Biochemist: This site on a PAC domain-containing protein presents greasy helices beside a largely nonpolar sheet, with charged residues around the rim. How does an 80-residue helical minibinder cover that surface while accommodating its polar groups?

The target: MINSLPPEVLVQVLDALPVRIFWKDRESRFLGCNQRFCDDAGVADPRQFIGKSDFFFYHPDQARAFRDADAEVLFSGVPKLGIEEKLTRADGTIVWLETNKLPLKDEAGNVIGVLGMYHEITERKLAEEERCRVCLRGAAAA

The starting binder: MEDEDLDELLDSLVDAFESFVNGKMSVEEFIKFLKDQLYDSEKNWDVNIIAAALVVYYLLGDSSVSEFAEDELAEAIRKR

Predicted complex (target, then binder):
């Protein structure tokens, strides 16, 4: 009704967004993502995510945390914003993310899925940890 | 972020997206608009998230869902 955009145009728009974006069904299985999200996971094509859970792509402890946060949004119907969490990249590097999760609702208000978005905050987290460590060292020396 | 600045951004995004979907704005013009509005990586992530959510919800083809998500997300951001 509102649009009948060609798939190529949709992909261009999603890839222009500055955040990593993914969306999932009510069972926390991927329905789609943008290329930036796909690149972070070390996966070449967003279509490879479709129908799979976080457990296919991420360490079990992280995947469980991601699914549990999804479940909170799916059950409550309320956004969960500012989630600070660790992600282990395919190369073994650990980074910090700030993730926001929003319920996808139909017109009747039924929750039909989750929209997720994140950006990396590793540099900020390391700076915070260094300031904290310096502060604690100063207190101990006194 | 100020409520008026957030409301102005949301209005401009909706207007721009409607222009794009209706063929009054090219895809290149819309991508430039998104980059100009959303490309501040360090200080405007709340704004970037709201705008990205609106774009994605609108691309899913349900404007009533987009409006609903806009209100919920904006309110949740204001509480942070």
């Amino acid at each position: 009704m509102i649009n009948s955009l060609p798939p190529e145009v949709l992909v261009q728009v999603l890839d222009a967004l500055p955040v990593r974006i993914f969306w999932k069904d009510r069972e926390s299985r991927f329905l789609g993502c943008n290329q930036r999200f796909c690149d972070d996971a070390g996966v070449a094509d967003p279509r490879q995510f479709i129908g799979k859970s976080d457990f296919f792509f991420y360490h079990p402890d992280q995947a469980r945390a991601f699914r549990d946060a999804d479940a909170e949004v799916l059950f409550s119907g309320v956004p969960k914003l500012g989630i600070e969490e660790k992600l282990t990249r395919a190369d073994g590097t650990i980074v910090w993310l700030e993730t926001n999760k929003l319920p996808l609702k139909d017109e009747a208000g039924n929750v039909i899925g989750v929209l997720g978005m994140y950006h990396e905050i590793t540099e900020r987290k390391l700076a915070e940890e260094e300031r904290c460590r310096v502060c604690l060292r100063g207190a101990a020396a006194a | 972020m100020e409520d008026e600045d957030l409301d102005e951004l949301l209005d401009s995004l909706v207007d721009a997206f409607e222009s794009f979907v209706n063929g009054k704005m090219s895809v290149e013009e819309f991508i430039k608009f998104l980059k100009d509005q959303l490309y501040d990586s360090e200080k405007n992530w709340d704004v970037n998230i709201i705008a990205a959510a609106l774009v994605v919800y609108y691309l899913l083809g349900d404007s009533s869902v987009s409006e609903f998500a806009e209100d919920e997300l904006a309110e949740a951001i204001r509480k942070r």

Structural biologist: We can compare each variant with the template, the best design so far. The structures, and every verdict on binding, are computed rather than measured. Residues are the binder's unless I assign them to the target.

Biochemist: Is L38->F with L59->A and A76->D predicted to sacrifice binding strength?

Structural biologist: Yes, predicted strength falls. L59 rests against L10 and V13 on the target's helix, while alanine reaches only L10. F38 only grazes target P18, where leucine packed, and D76 brings a charge near target P79 and L81. Poorer nonpolar coverage is a plausible cause, and the starting design remains the template.

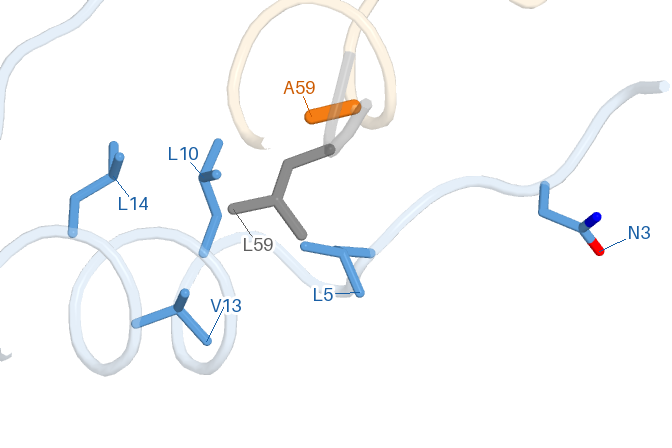
L59->A near target L10 and V13, with the old side chain gray, the new orange and target residues blue. Only one of the repeated predictions is pictured each time, with dashes for its possible hydrogen bonds; the text goes by what most predictions agree on, which may be fewer bonds.

Biochemist: Sort A53->G, F68->L and R80->H together by prediction: stronger, weaker or no change.

Structural biologist: No real change in predicted binding, so the template stays. Position 68 leaves target K105, and position 80 loses target L81 and its salt bridge to target E98, so those contacts seem dispensable. Position 53 hardly reaches the sheet either way.

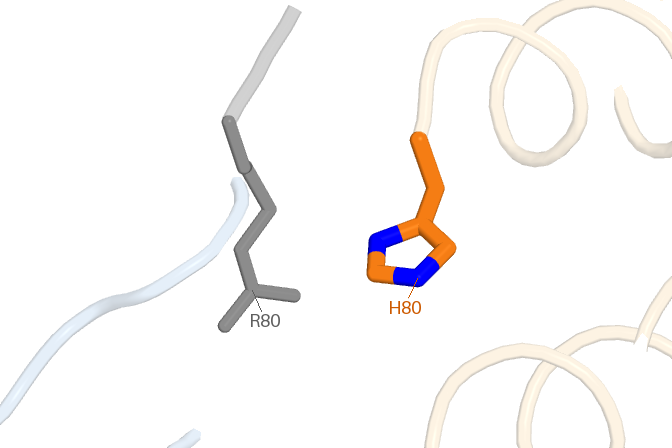
R80->H, with the old binder laid onto the new pose and no target residue close enough to draw.

Biochemist: Does F20->I with L38->V and A53->Q gain or lose predicted affinity?

Structural biologist: It loses a great deal in the prediction. F20 lay against target L5, V9 and V13, and L38 against target P18. Smaller side chains may weaken that packing, but the variant has no reliable placement from which to read new contacts.

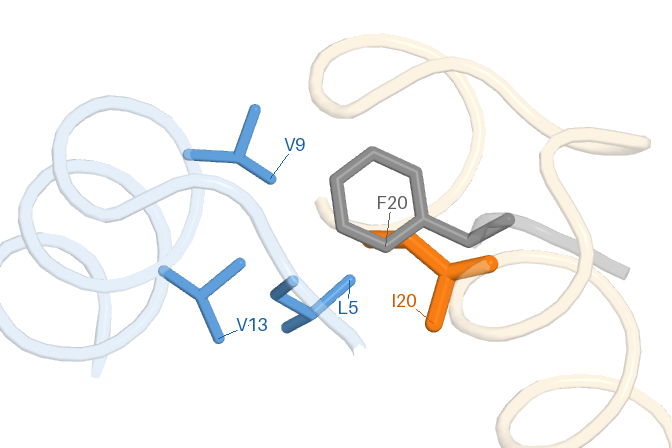
F20->I with target L5, V9 and V13.

Biochemist: Would F20->I, Y57->D and I77->S be expected to cost binding strength?

Structural biologist: Yes, the expected cost is large, and the pose is uncertain. Besides changing F20, this removes a tyrosine that packed against target L104 and L115 and hydrogen-bonded to the target's P103 backbone. Aspartate probably suits those leucines poorly. I77 only brushed target L81.

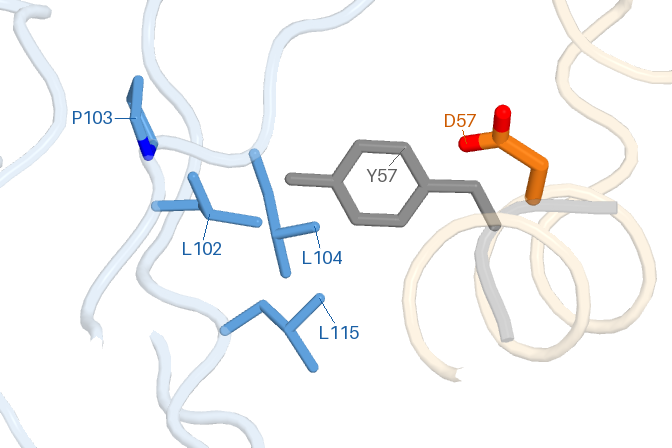
Y57->D with target L102, P103, L104 and L115.

Biochemist: Which predicted bin takes F20->R, I31->V and R80->Q: stronger, weaker or unchanged?

Structural biologist: A far weaker binder as modelled, with no dependable pose. Arginine puts charge where F20 met nonpolar side chains, and valine shortens I31, which touched target Q12 and A16. These repeated losses implicate F20, though it never changes alone.

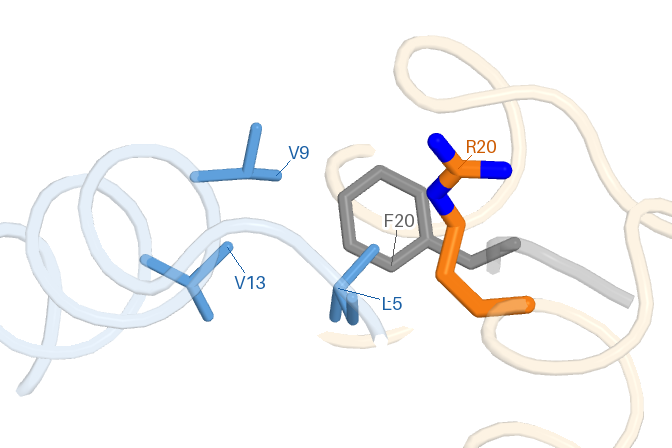
F20->R with target L5, V9 and V13.

Biochemist: Tell me whether N48->Q, S63->K and A76->V gain or lose computed affinity.

Structural biologist: Computed affinity rises greatly, and all three enter the template. N48 touched target P18; the longer glutamine also reaches target V19 and hydrogen-bonds to its backbone. A76 skimmed target L81, whereas valine nestles against target P79, L81 and L102. Position 63 has no lasting contact, so the other two probably contribute most, despite Y57 losing its backbone hydrogen bond.

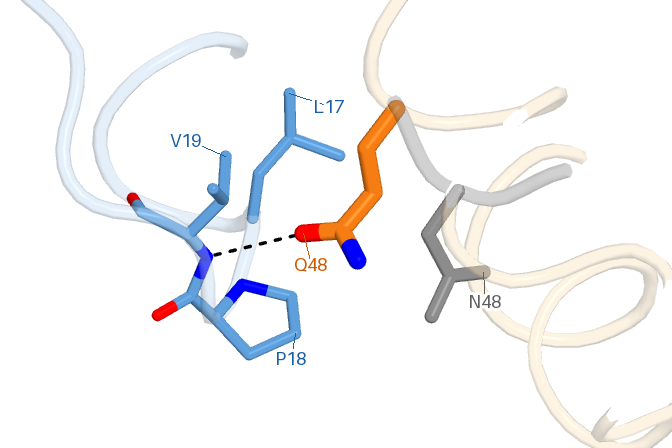
N48->Q with target L17, P18 and V19.

Biochemist: Do V27->D, I31->F and A52->M sacrifice modelled strength?

Structural biologist: Yes, modelled strength drops sharply. V27 and I31 lay along the target's helix, and A52 sat against target I21. Added charge and bulk may disrupt that close fit, but no trustworthy pose emerges to confirm it.

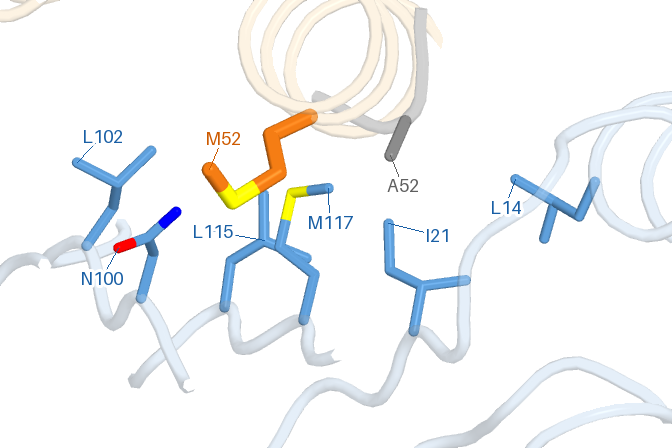
A52->M with target L14, I21, L115 and M117.

Biochemist: How do the predictions class S12->E, V21->I and K79->H: stronger, weaker or unchanged?

Structural biologist: Predicted binding is essentially unchanged, and none is kept. Position 12 stays off the interface, isoleucine meets target L5 as valine did, and position 79 still only skims target L81.

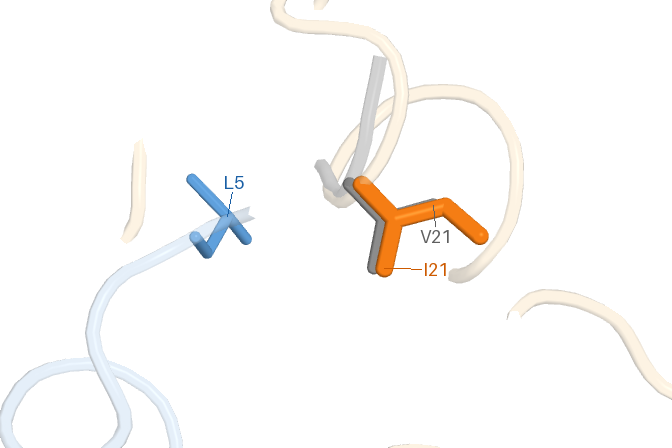
V21->I with target L5.

Biochemist: Is affinity expected to rise or fall with I49->L, V55->P and Y58->E?

Structural biologist: It is expected to fall. V55 covered target L10, V13 and L14; proline gives up L10 and, lacking a backbone NH, may distort the binder's third helix. E58 places a charge against target L10, where the ring was. L49 adds target N100 and L102, but the combination still loses.

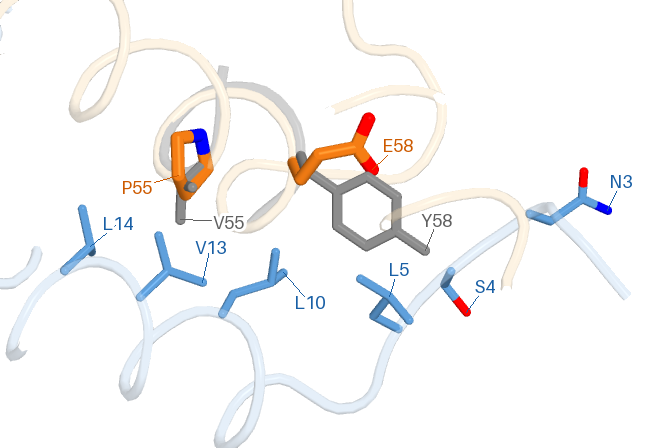
V55->P and Y58->E with target L5, L10, V13 and L14.

Biochemist: Do M25->I, L34->I and D62->E give up predicted strength?

Structural biologist: No, predicted strength is preserved, and the template stands. D62 sat near the like charge of target E107, while glutamate touches target D106 and I112, without evident benefit. Positions 25 and 34 make little or no contact either way.

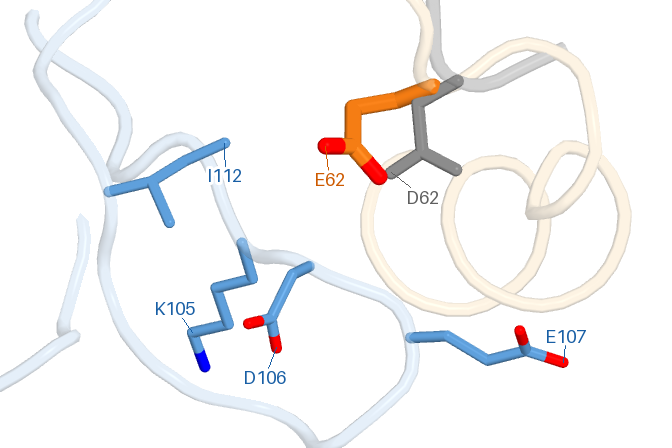
D62->E with target K105, D106, E107 and I112.

Biochemist: Place F30->A, L38->F and I49->M by prediction: stronger, weaker or the same?

Structural biologist: Much weaker, as computed. Alanine loses the contact F30 had with target V13, and F20, V21 and V27 each lose contacts too. Yet F38 meets target L17, and M49 spreads further across the sheet. Perhaps the F30 ring also braces the binder's first two helices.

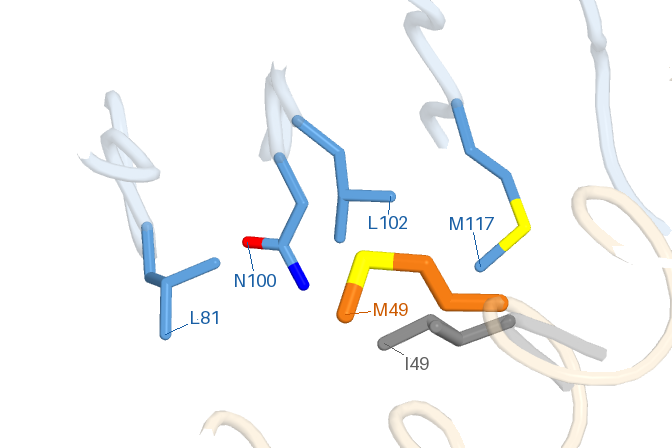
I49->M with target L81, N100, L102 and M117.

Biochemist: Does A51->V with A53->Y and L73->I gain or lose modelled affinity?

Structural biologist: It gains modelled affinity and becomes the template. A53 scarcely reached target L115; tyrosine lies across target L102, L104 and L115 and hydrogen-bonds to the target's P103 backbone. V51 settles against target L17, while I73 makes no lasting contact. A ring with a polar tip seems suited to this sheet, though its share is not isolated.

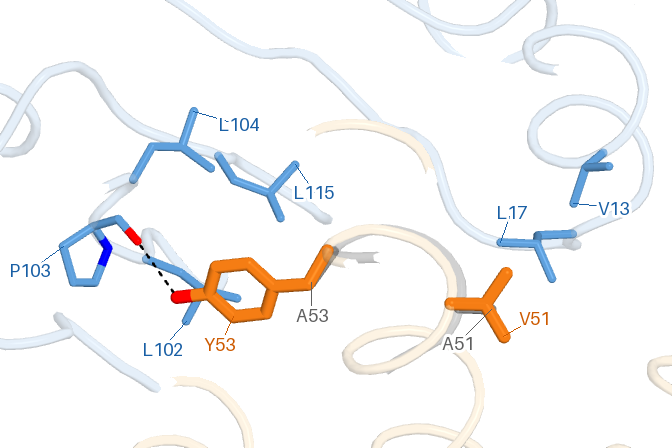
A53->Y and A51->V with target L17, L102, P103, L104 and L115.

Biochemist: Is computed strength sacrificed by V21->I, F68->Q and K79->H?

Structural biologist: No, computed strength holds, and the template is retained. F68 lay along the target's K105 to G109 stretch; glutamine covers less but hydrogen-bonds to the target's E107 backbone, possibly an even trade. I21 keeps target L5, and H79 loosens from target P79.

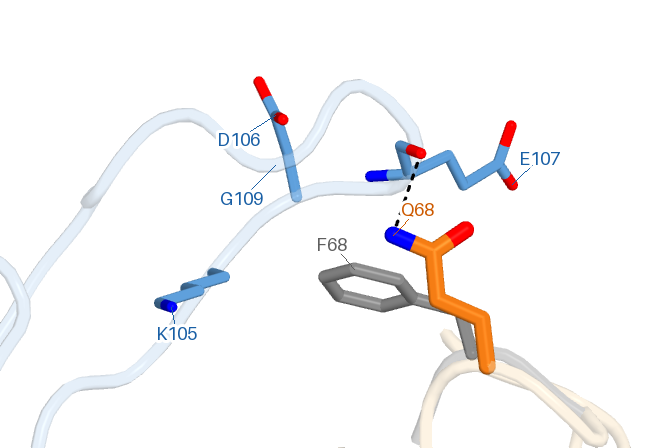
F68->Q with target K105, D106, E107 and G109.

Biochemist: Stronger, weaker or no change: what is predicted for V27->L, W45->Q and Y53->R?

Structural biologist: A weaker binder is predicted. Of the tyrosine's partners, arginine keeps only target L115. W45 covered target V19, M117, Y118 and H119, whereas glutamine just brushes H119. L27 loses target Q12. This variant alone cannot separate those losses.

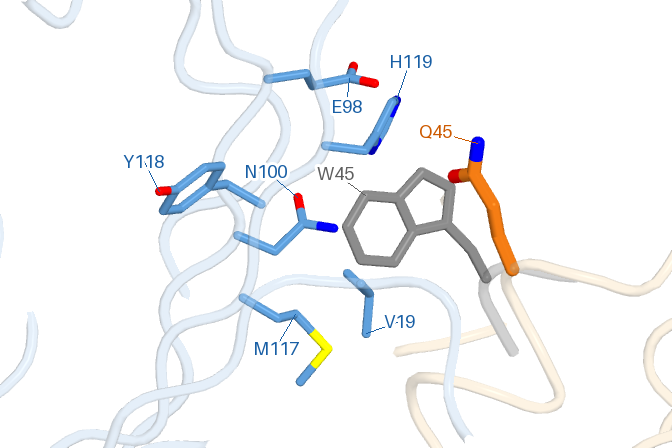
W45->Q with target V19, M117, Y118 and H119.

Biochemist: Tell me which way predicted affinity goes with V14->A, W45->E and V47->I.

Structural biologist: Predicted affinity falls steeply, and the binder sits differently. Glutamate holds none of the tryptophan's contacts, and repulsion from target E98 may contribute. Positions 14 and 47 have no steady partner on the target, but could affect the binder's own fold.

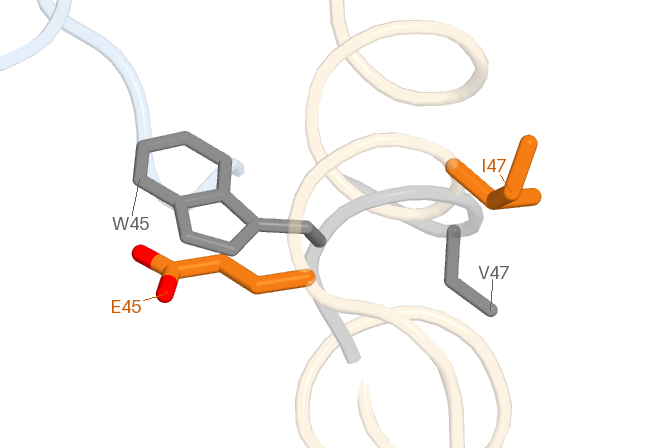
W45->E and V47->I, with the old binder laid onto the new pose and no target residue close enough to draw.

Biochemist: Do I31->E, Y53->K and K63->R cost strength in the prediction?

Structural biologist: Yes, predicted strength is lost. K53 keeps the hydrogen bond to target P103 but loses target L104. E31 hydrogen-bonds to target Q12 but leaves target V13, and position 63 stays marginal. Hydrogen bonds apparently do not make up for the lost nonpolar packing.

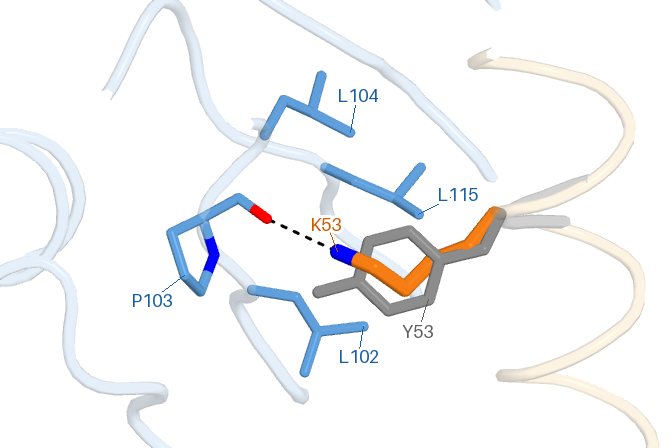
Y53->K with target L102, P103, L104 and L115.

Biochemist: Sort W45->Q, F68->K and K79->R by modelled binding: stronger, weaker or unchanged.

Structural biologist: Modelled binding is about the same, so none is adopted. K68 hydrogen-bonds to the target's E107 backbone, and R79 keeps target P79. Q45 sheds the tryptophan's packing and Q48 loses its hydrogen bond, so the contacts do not readily explain the tie. It suggests that the earlier loss with W45->Q owed more to Y53->R or V27->L.

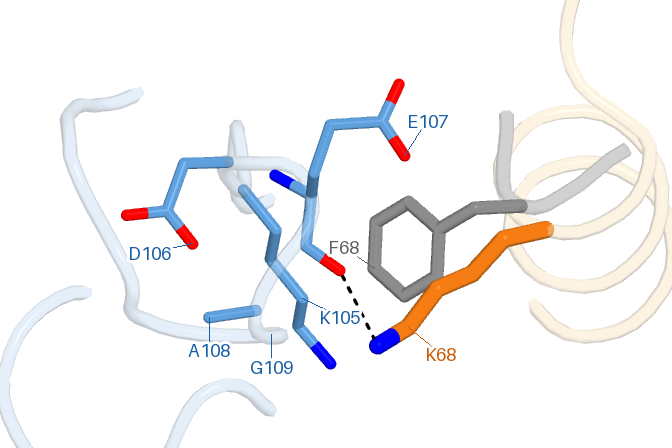
F68->K with target K105, D106, E107 and G109.

Biochemist: Which design comes out best overall?

Structural biologist: The one carrying N48->Q, A51->V, A53->Y, S63->K, L73->I and A76->V. It is predicted to bind far better than the start, with a confidently modelled interface.

Its sequence: MEDEDLDELLDSLVDAFESFVNGKMSVEEFIKFLKDQLYDSEKNWDVQIIVAYLVVYYLLGDKSVSEFAEDEIAEVIRKR

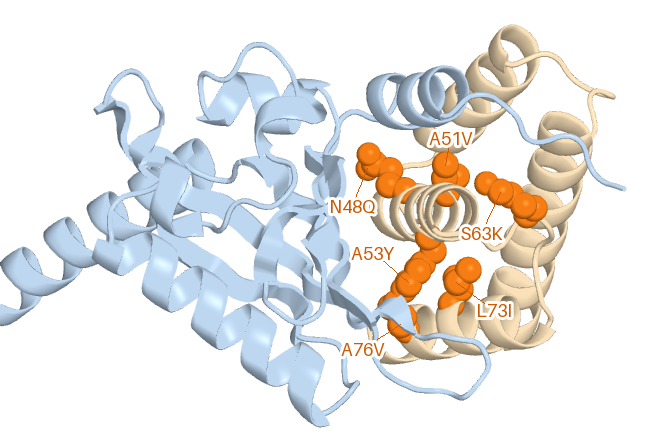
The final complex, with the target pale blue, the binder pale orange and side chains that differ from the start as orange spheres.

Biochemist: So what does this target want from a binder?

Structural biologist: The predictions favor nonpolar coverage of both helix and sheet, though grouped mutations make each position's role an inference. Against the target's helix, that means aromatic F20 and F30 with aliphatic V27, I31, V55 and L59, and V51 beside target L17. Against the sheet, they favor a small A52, a tyrosine at 53 and a compact V76, with Q48 reaching the target's V19 backbone.

Positions 68, 79 and 80 appear tolerant, and 45 accepts glutamine in one combination. The predictions disfavor combinations that shrink F20, F30 or L59, put proline in the third helix, or introduce charge at 20, 27, 31, 45, 53, 57, 58 or 76.